The target is a catfish (Siluroidei) protein with a lipocalin/cytosolic fatty-acid binding domain. The site considered here lies mostly on β-strands in the last third of the sequence shown, with a little of the adjoining loops.

Target sequence: MEKFIGVWKLVNAENFDEYMKAFGISDEWRNIGHVLKPKMIISQDDDTVVFDVESLVANQKISFKLGEEFQSKTMDGKDCKVTVSLDGDSLIEVSKWDDSESCNVYMIKDGQLIKSMSYEDIVAVRTFEKV

The binder is a nanobody (VHH), which starts as: QVQLVESGGGLVQPGGRLRLSCAASGFTLPILKMQWYRQSPGTERELVAAIKIFLGRTDYGDSVKGRFTISRDNAKTTVYLEMNSLKPEDTATYYCSALASGTKYWGRGTQVTVSS

The two are predicted to dock like this:
Amino acid sequence: MEKFIGVWKLVNAENFDEYMKAFGISDEWRNIGHVLKPKMIISQDDDTVVFDVESLVANQKISFKLGEEFQSKTMDGKDCKVTVSLDGDSLIEVSKWDDSESCNVYMIKDGQLIKSMSYEDIVAVRTFEKV
Amino acid sequence: QVQLVESGGGLVQPGGRLRLSCAASGFTLPILKMQWYRQSPGTERELVAAIKIFLGRTDYGDSVKGRFTISRDNAKTTVYLEMNSLKPEDTATYYCSALASGTKYWGRGTQVTVSS
Repeated sequence: MEKFIGVWKLVNAENFDEYMKAFGISDEWRNIGHVLKPKMIISQDDDTVVFDVESLVANQKISFKLGEEFQSKTMDGKDCKVTVSLDGDSLIEVSKWDDSESCNVYMIKDGQLIKSMSYEDIVAVRTFEKV
Repeated sequence: QVQLVESGGGLVQPGGRLRLSCAASGFTLPILKMQWYRQSPGTERELVAAIKIFLGRTDYGDSVKGRFTISRDNAKTTVYLEMNSLKPEDTATYYCSALASGTKYWGRGTQVTVSS
């Protein structure tokens, strides 16, 4: 968990437009999403992990315990259940709603945080640098 | 130097069994899904089985459901295809594929021949 702790700034995205389209995100919101450079602040207090995402248009904070399911929302605002766990050197975030699921895999590579996002065979990769 | 290497193909009689392996190496991003496809001469590739590497969820083509099983090793770098109750119709080149970073990667294939 410790290697993920810090302040991370988005520096690259691959295939993120197709990922957002799969969730039904409007053209206007997808255009905004392409120009935003959010910070992701990852912290831990005891057994509680916090992901705090800050951007020019919105701030979102989620708190969770590894391996414990919690309620959240999908990118397009649907209610979902999320579990985040460690698998070797990676964090695995699984979201489930109705008959659907998505998976985000977080890993540290060459000092960068790589977020691999998958839904319906669409994979987007977002790369963050430590601030 | 991404590689997918299939092995375990061969000649087997109807009703027989085989186990295919696909070993992945050289990937710099996580492999999210691995799949087995097959192709007979004069046909298009068809999906045989798929596994979501971190979720463990599996899917199968209708023609192999109940006879074939896909699985993965603990290191999540190798997937297997256990093929039981083989039929002449299962004769094909079997290809491994991996989905990483929005790109589908392919192995060279391994031949499975089911005949008496």

Residues are numbered sequentially along each chain, not by an antibody scheme. None of these nanobodies has been made or assayed, so every structure and effect on binding is a prediction.

## Mutant 1: L29I and L55F

Together, L29I in CDR1 and L55F in CDR2 are expected to hurt. Neither the starting design nor this mutant can be placed reliably on the target, so there are no contacts to explain the difference. The starting design remains the running best.

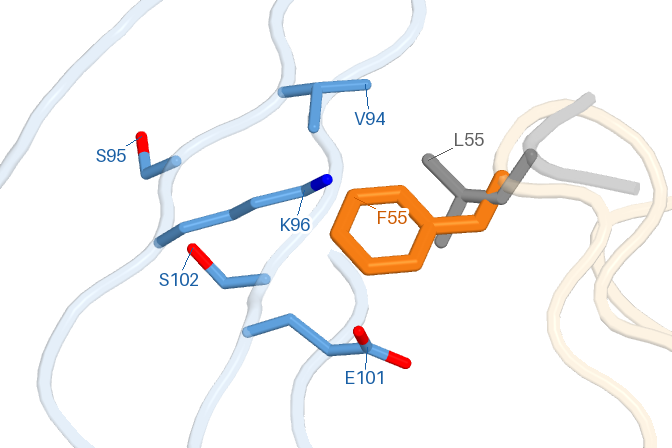
L55F is shown beside target V94, K96 and E101, with the old side chain gray, the new one orange and target residues blue. Dashes in these pictures mark polar contacts in a single prediction; a bond that most other predictions lack is treated as absent in the text.

## Mutant 2: F54Y

F54Y in CDR2 is predicted to strengthen binding. The nanobody now takes up a well-defined position, with its Y54 ring against the hydrophobic target residues I92 and V105. The replacement adds only a hydroxyl, and no hydrogen bond appears for it, so the contacts do not show why tyrosine does better. Y54 is carried forward.

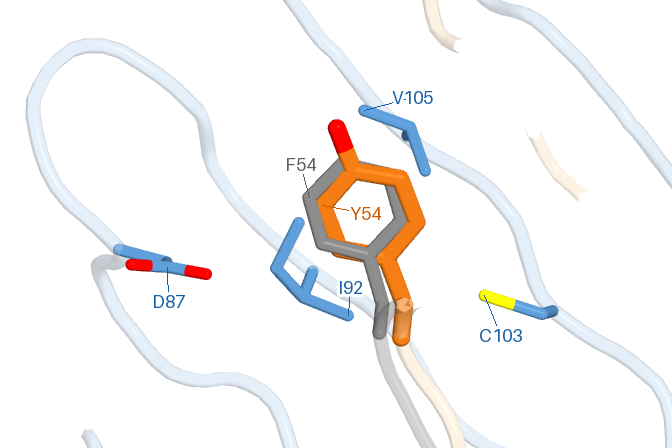
F54Y is shown with target D87, I92, C103 and V105.

## Mutant 3: L32V and K52E

Combining L32V in CDR1 with K52E in CDR2 leaves predicted binding about the same. Binder L32 rests on target V123, whereas the shorter valine meets target S118. At position 52, a salt bridge to target E101 gives way to two negative charges close together. That looks unfavorable, and the contacts do not explain why the pair is tolerated. Neither replacement is kept.

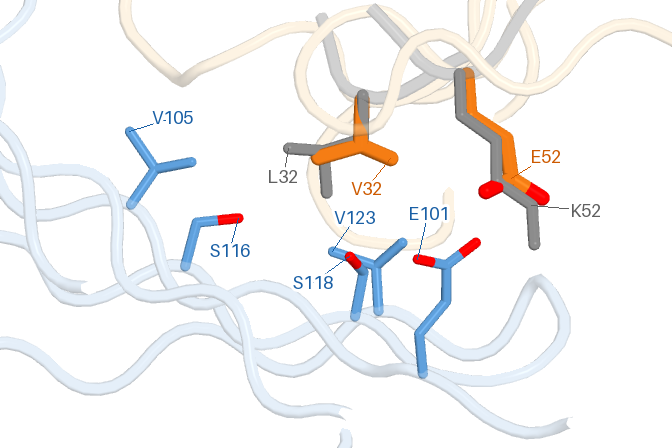
L32V and K52E appear with target E101, V105, S116, S118 and V123.

## Mutant 4: T28D and L32F

With T28D and L32F, both in CDR1, the modelled interface improves greatly. Binder position 28 stays against target K109, exchanging a hydrogen bond for a salt bridge. Where leucine reaches only target V123, the F32 ring also covers target C103, V105, S116 and S118. A broad, flat side chain plausibly suits this patch of small residues, although the gain cannot be divided between the replacements. Both enter the running best.

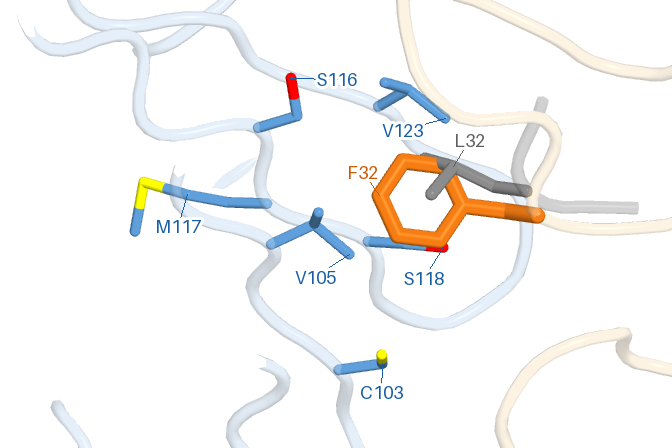
L32F is shown among target C103, V105, S116, M117, S118 and V123.

## Mutant 5: S101G

S101G in CDR3 is expected to make little difference. The serine only grazes target V123 and V125, and glycine does likewise, which suggests that this side chain contributes little. The running best keeps S101.

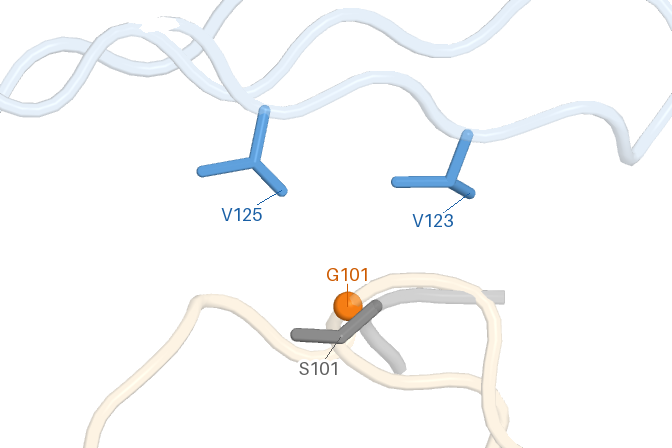
S101G appears beside target V123 and V125.

## Mutant 6: Y54F

Reversing the earlier CDR2 replacement with Y54F has no appreciable effect on predicted binding. Either ring lies against target I92, C103 and V105. The hydroxyl thus seems dispensable with binder D28 and F32 present, despite its benefit in mutant 2: the value of a replacement can depend on the rest of the design. Y54 stays.

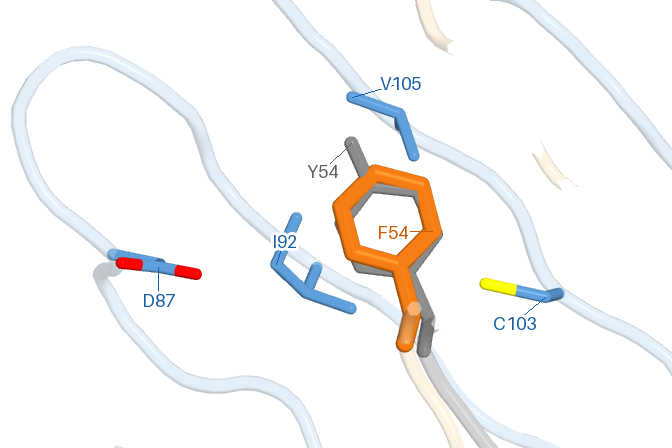
Y54F is shown with target D87, I92, C103 and V105.

## Mutant 7: F32Y

F32Y in CDR1 is predicted to weaken binding sharply. Tyrosine covers the same target residues as phenylalanine and adds hydrogen bonds to target S116, including its backbone, so the contacts alone do not account for the loss. One possibility is that fitting the hydroxyl into this patch and stripping away its water costs more than those bonds return. The running best retains F32.

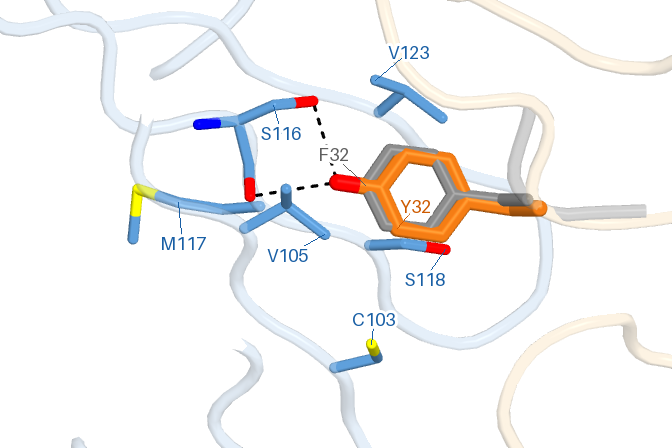
F32Y appears among target C103, V105, S116, M117, S118 and V123.

## Mutant 8: D28Q and L55I

D28Q in CDR1 and L55I in CDR2 are jointly expected to help. Q28 gives up the salt bridge to target K109 but stays against it, hydrogen bonding through both backbone and side chain. I55 preserves leucine's contacts with target V94 and E101 and also reaches target C103, perhaps because it branches closer to the backbone. Elsewhere, binder F32 gains contact with target M117. Either replacement could be responsible for the improvement, and both are carried forward.

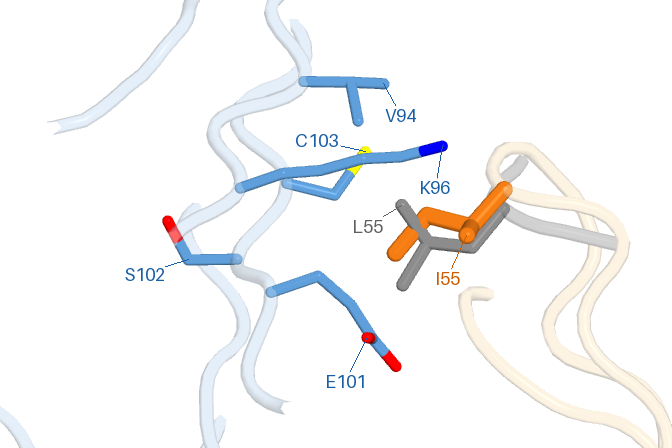
L55I is shown with target V94, K96, E101, S102 and C103.

## Mutant 9: K52W and A100L

When K52W in CDR2 is paired with A100L in CDR3, the modelled interface deteriorates. Tryptophan forfeits the salt bridge to target E101 and merely brushes target E120 and D121. L100 finds no lasting partner, where alanine lightly touches target V123. Packing is also lost between binder F32 and target M117, and between binder R57 and target E101. Since mutant 3 tolerates losing the same salt bridge, disruption by the added bulk may matter more. Neither replacement is kept.

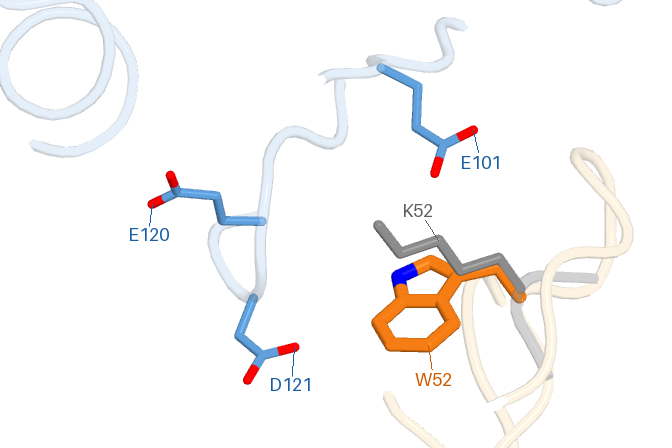
K52W appears with target E101, E120 and D121.

## Mutant 10: L29I and Y54S

L29I in CDR1 with Y54S in CDR2 is expected to hurt badly. In the running best, L29 rests on target V125 and Y54 on target I92, C103 and V105, but the mutant has no dependable placement at all. Serine is probably too small and polar to stand in for the ring, though L29I may share the blame. Both are dropped.

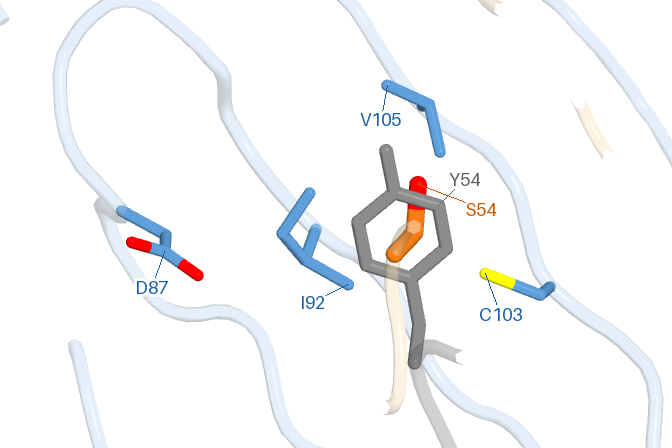
Y54S is shown with target D87, I92, C103 and V105.

## Mutant 11: F32D and Y54G

F32D in CDR1 and Y54G in CDR2 together are predicted to weaken binding severely. Both rings that converge on target C103 and V105 are gone, and the nanobody's position becomes uncertain. Glycine offers no side chain, and aspartate would bring a charge onto an uncharged patch, a likely but unproven explanation. The running best is unchanged.

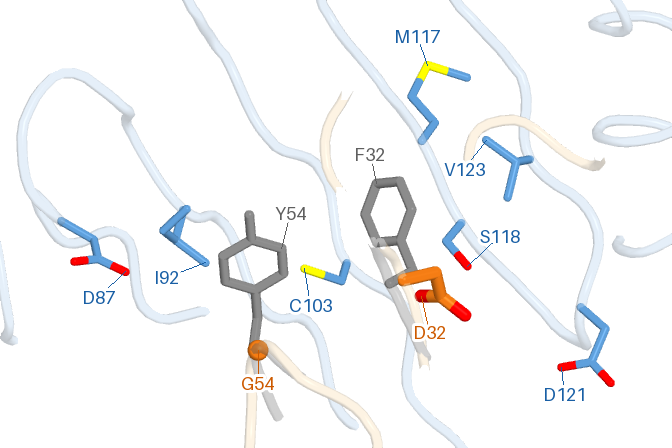
F32D and Y54G, with the mutant laid onto the earlier design's pose, appear near target I92, C103, M117, S118 and V123.

## Mutant 12: Y54G and G102P

With Y54G in CDR2 and G102P in CDR3, the modelled interface deteriorates markedly. G54 loses the ring's hold on target I92, C103 and V105. Binder I55 also parts from target V94 and E101, and binder F32 from target M117, suggesting that the ring helps seat its neighbors. Proline reaches target N15 and V123, where glycine has no stable contact, but its own effect cannot be separated out. Neither replacement is adopted.

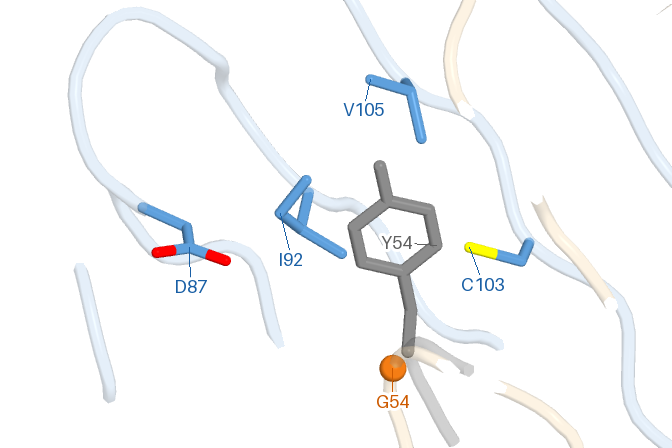
Y54G is shown with target D87, I92, C103 and V105.

## Mutant 13: F32L and G102R

F32L in CDR1 plus G102R in CDR3 leaves predicted binding roughly level. Leucine holds on to target V105, S118 and V123 but not C103, S116 or M117, and binder Y54 also loses target C103. Meanwhile, R102 lies against target N15 and hydrogen bonds to it, an interaction glycine lacks. This may offset the reduced coverage at position 32, though neither replacement is tried alone here. The running best keeps F32 and G102.

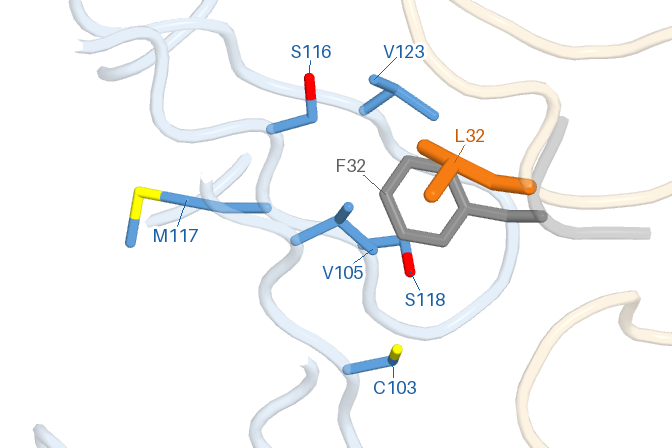
F32L appears among target C103, V105, S116, M117, S118 and V123.

## Mutant 14: L29I

On its own, L29I in CDR1 is expected to hurt. Isoleucine fails to maintain leucine's contact with target V125, and binder F32 slips away from target M117. Branching next to the backbone may subtly reshape the loop, which could also contribute to the outcomes of mutants 1 and 10. L29 stays.

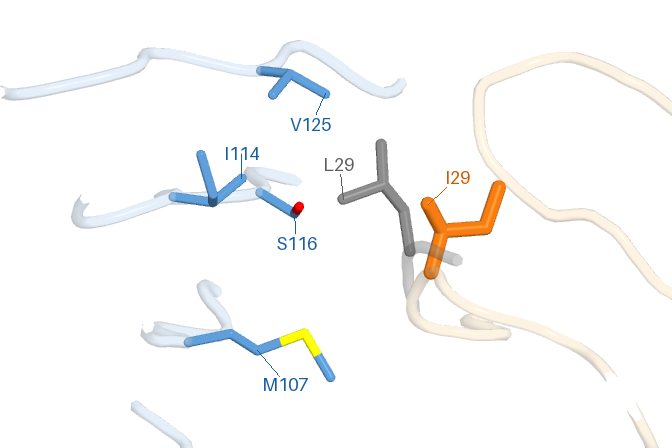
L29I is shown with target M107, I114, S116 and V125.

## Mutant 15: L29G and L99I

Pairing L29G in CDR1 with L99I in CDR3 is expected neither to help nor to hurt. G29 loses target V125, and I99 keeps target D121 while losing V123. Binder K52, however, gains packing against target E101. Because glycine is tolerated in this pair, the trouble with L29I may lie in isoleucine's shape more than in the missing contact. The running best stands.

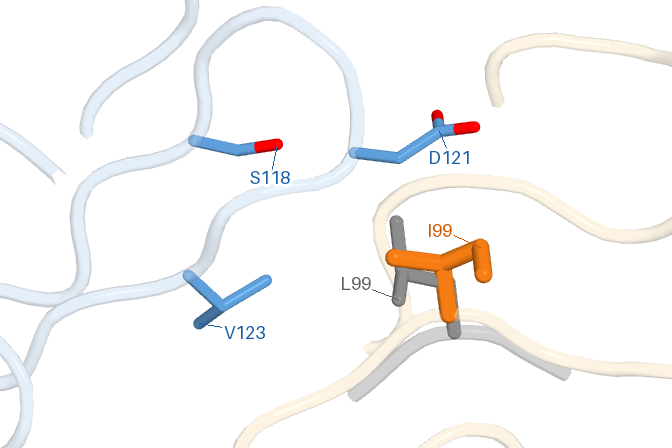
L99I appears beside target S118, D121 and V123.

## Mutant 16: F32V

F32V in CDR1 is predicted to weaken binding. Valine touches only target S118, giving up C103, V105, S116, M117 and V123, and is presumably too short to span the patch. As a single replacement, this supports a contribution from the phenylalanine ring itself. F32 is retained.

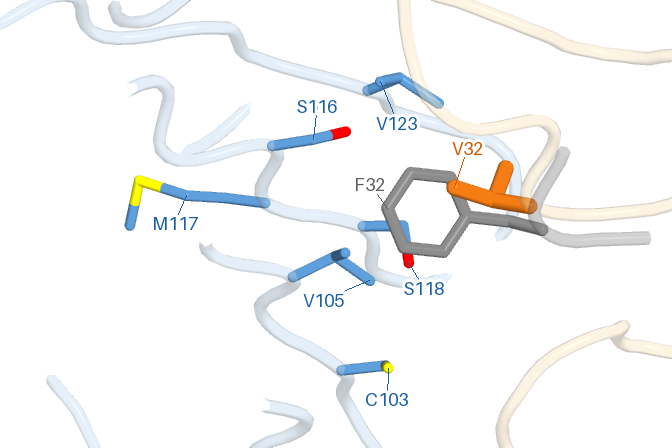
F32V is shown among target C103, V105, S116, M117, S118 and V123.

## Mutant 17: I55M and L99Y

After I55M in CDR2 and L99Y in CDR3, the modelled interface deteriorates. Methionine meets target V94, E101 and C103 just as isoleucine does. Tyrosine only skims target D121, whereas leucine sits against both D121 and V123. Binder F32 also loses target M117, and binder R57 its packing against target E101. The contacts hint that the larger ring fits poorly at 99, but methionine cannot be cleared. Both replacements are discarded.

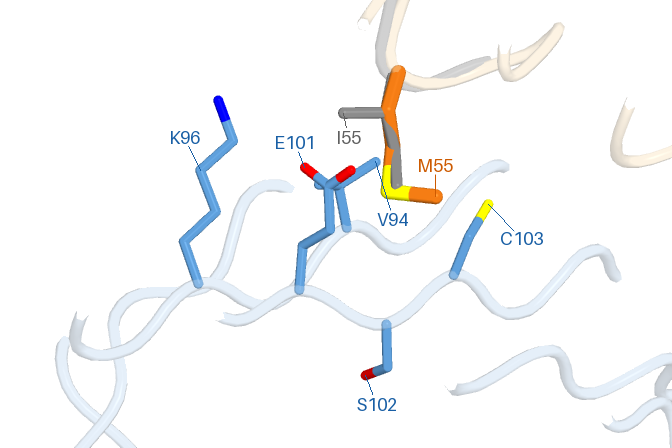
I55M appears with target V94, K96, E101, S102 and C103.

## What the predictions favor

The best design overall is mutant 8, which differs from the start by T28Q, L32F, F54Y and L55I. It has a confidently modelled interface and is predicted to bind far better than the starting nanobody.

Final sequence: QVQLVESGGGLVQPGGRLRLSCAASGFQLPIFKMQWYRQSPGTERELVAAIKIYIGRTDYGDSVKGRFTISRDNAKTTVYLEMNSLKPEDTATYYCSALASGTKYWGRGTQVTVSS

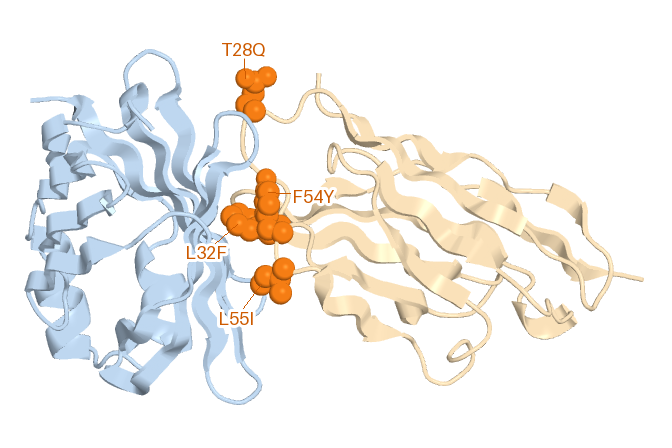
The whole final complex is shown with the target pale blue, the binder pale orange and the side chains that differ from the start as orange spheres.

The predictions favor a hydrophobic center, supplied by CDR1 and CDR2, over target C103 and V105. Binder position 32 is well served by phenylalanine, with leucine keeping pace only in the company of R102. Position 54 calls for an aromatic ring reaching target I92, and tyrosine and phenylalanine do equally well in a design carrying D28 and F32. Binder I55 extends this surface to target V94, while Q28 hydrogen bonds to target K109. These last two are supported only as a pair.

Around the center, binder L29 meets target V125, binder P30 lies on target V105, M107 and S116, and binder L99 rests on target D121 and V123. Basic side chains match the site's acidic residues: binder K33 pairs with target D121, binder K52 and R57 with target E101, and the binder's framework K76 with target D87. Of these basic positions only 52 is varied, and its salt bridge does not appear essential.

The predictions disfavor tyrosine or valine at binder position 32 and isoleucine at 29. On the weaker evidence of paired replacements, they also argue against aspartate at 32, serine or glycine at 54, and added bulk at 52, 55, 99 or 100. Above all, they favor keeping closely fitting rings at 32 and 54, and extra hydrogen bonds at 32 are no substitute for that nonpolar fit.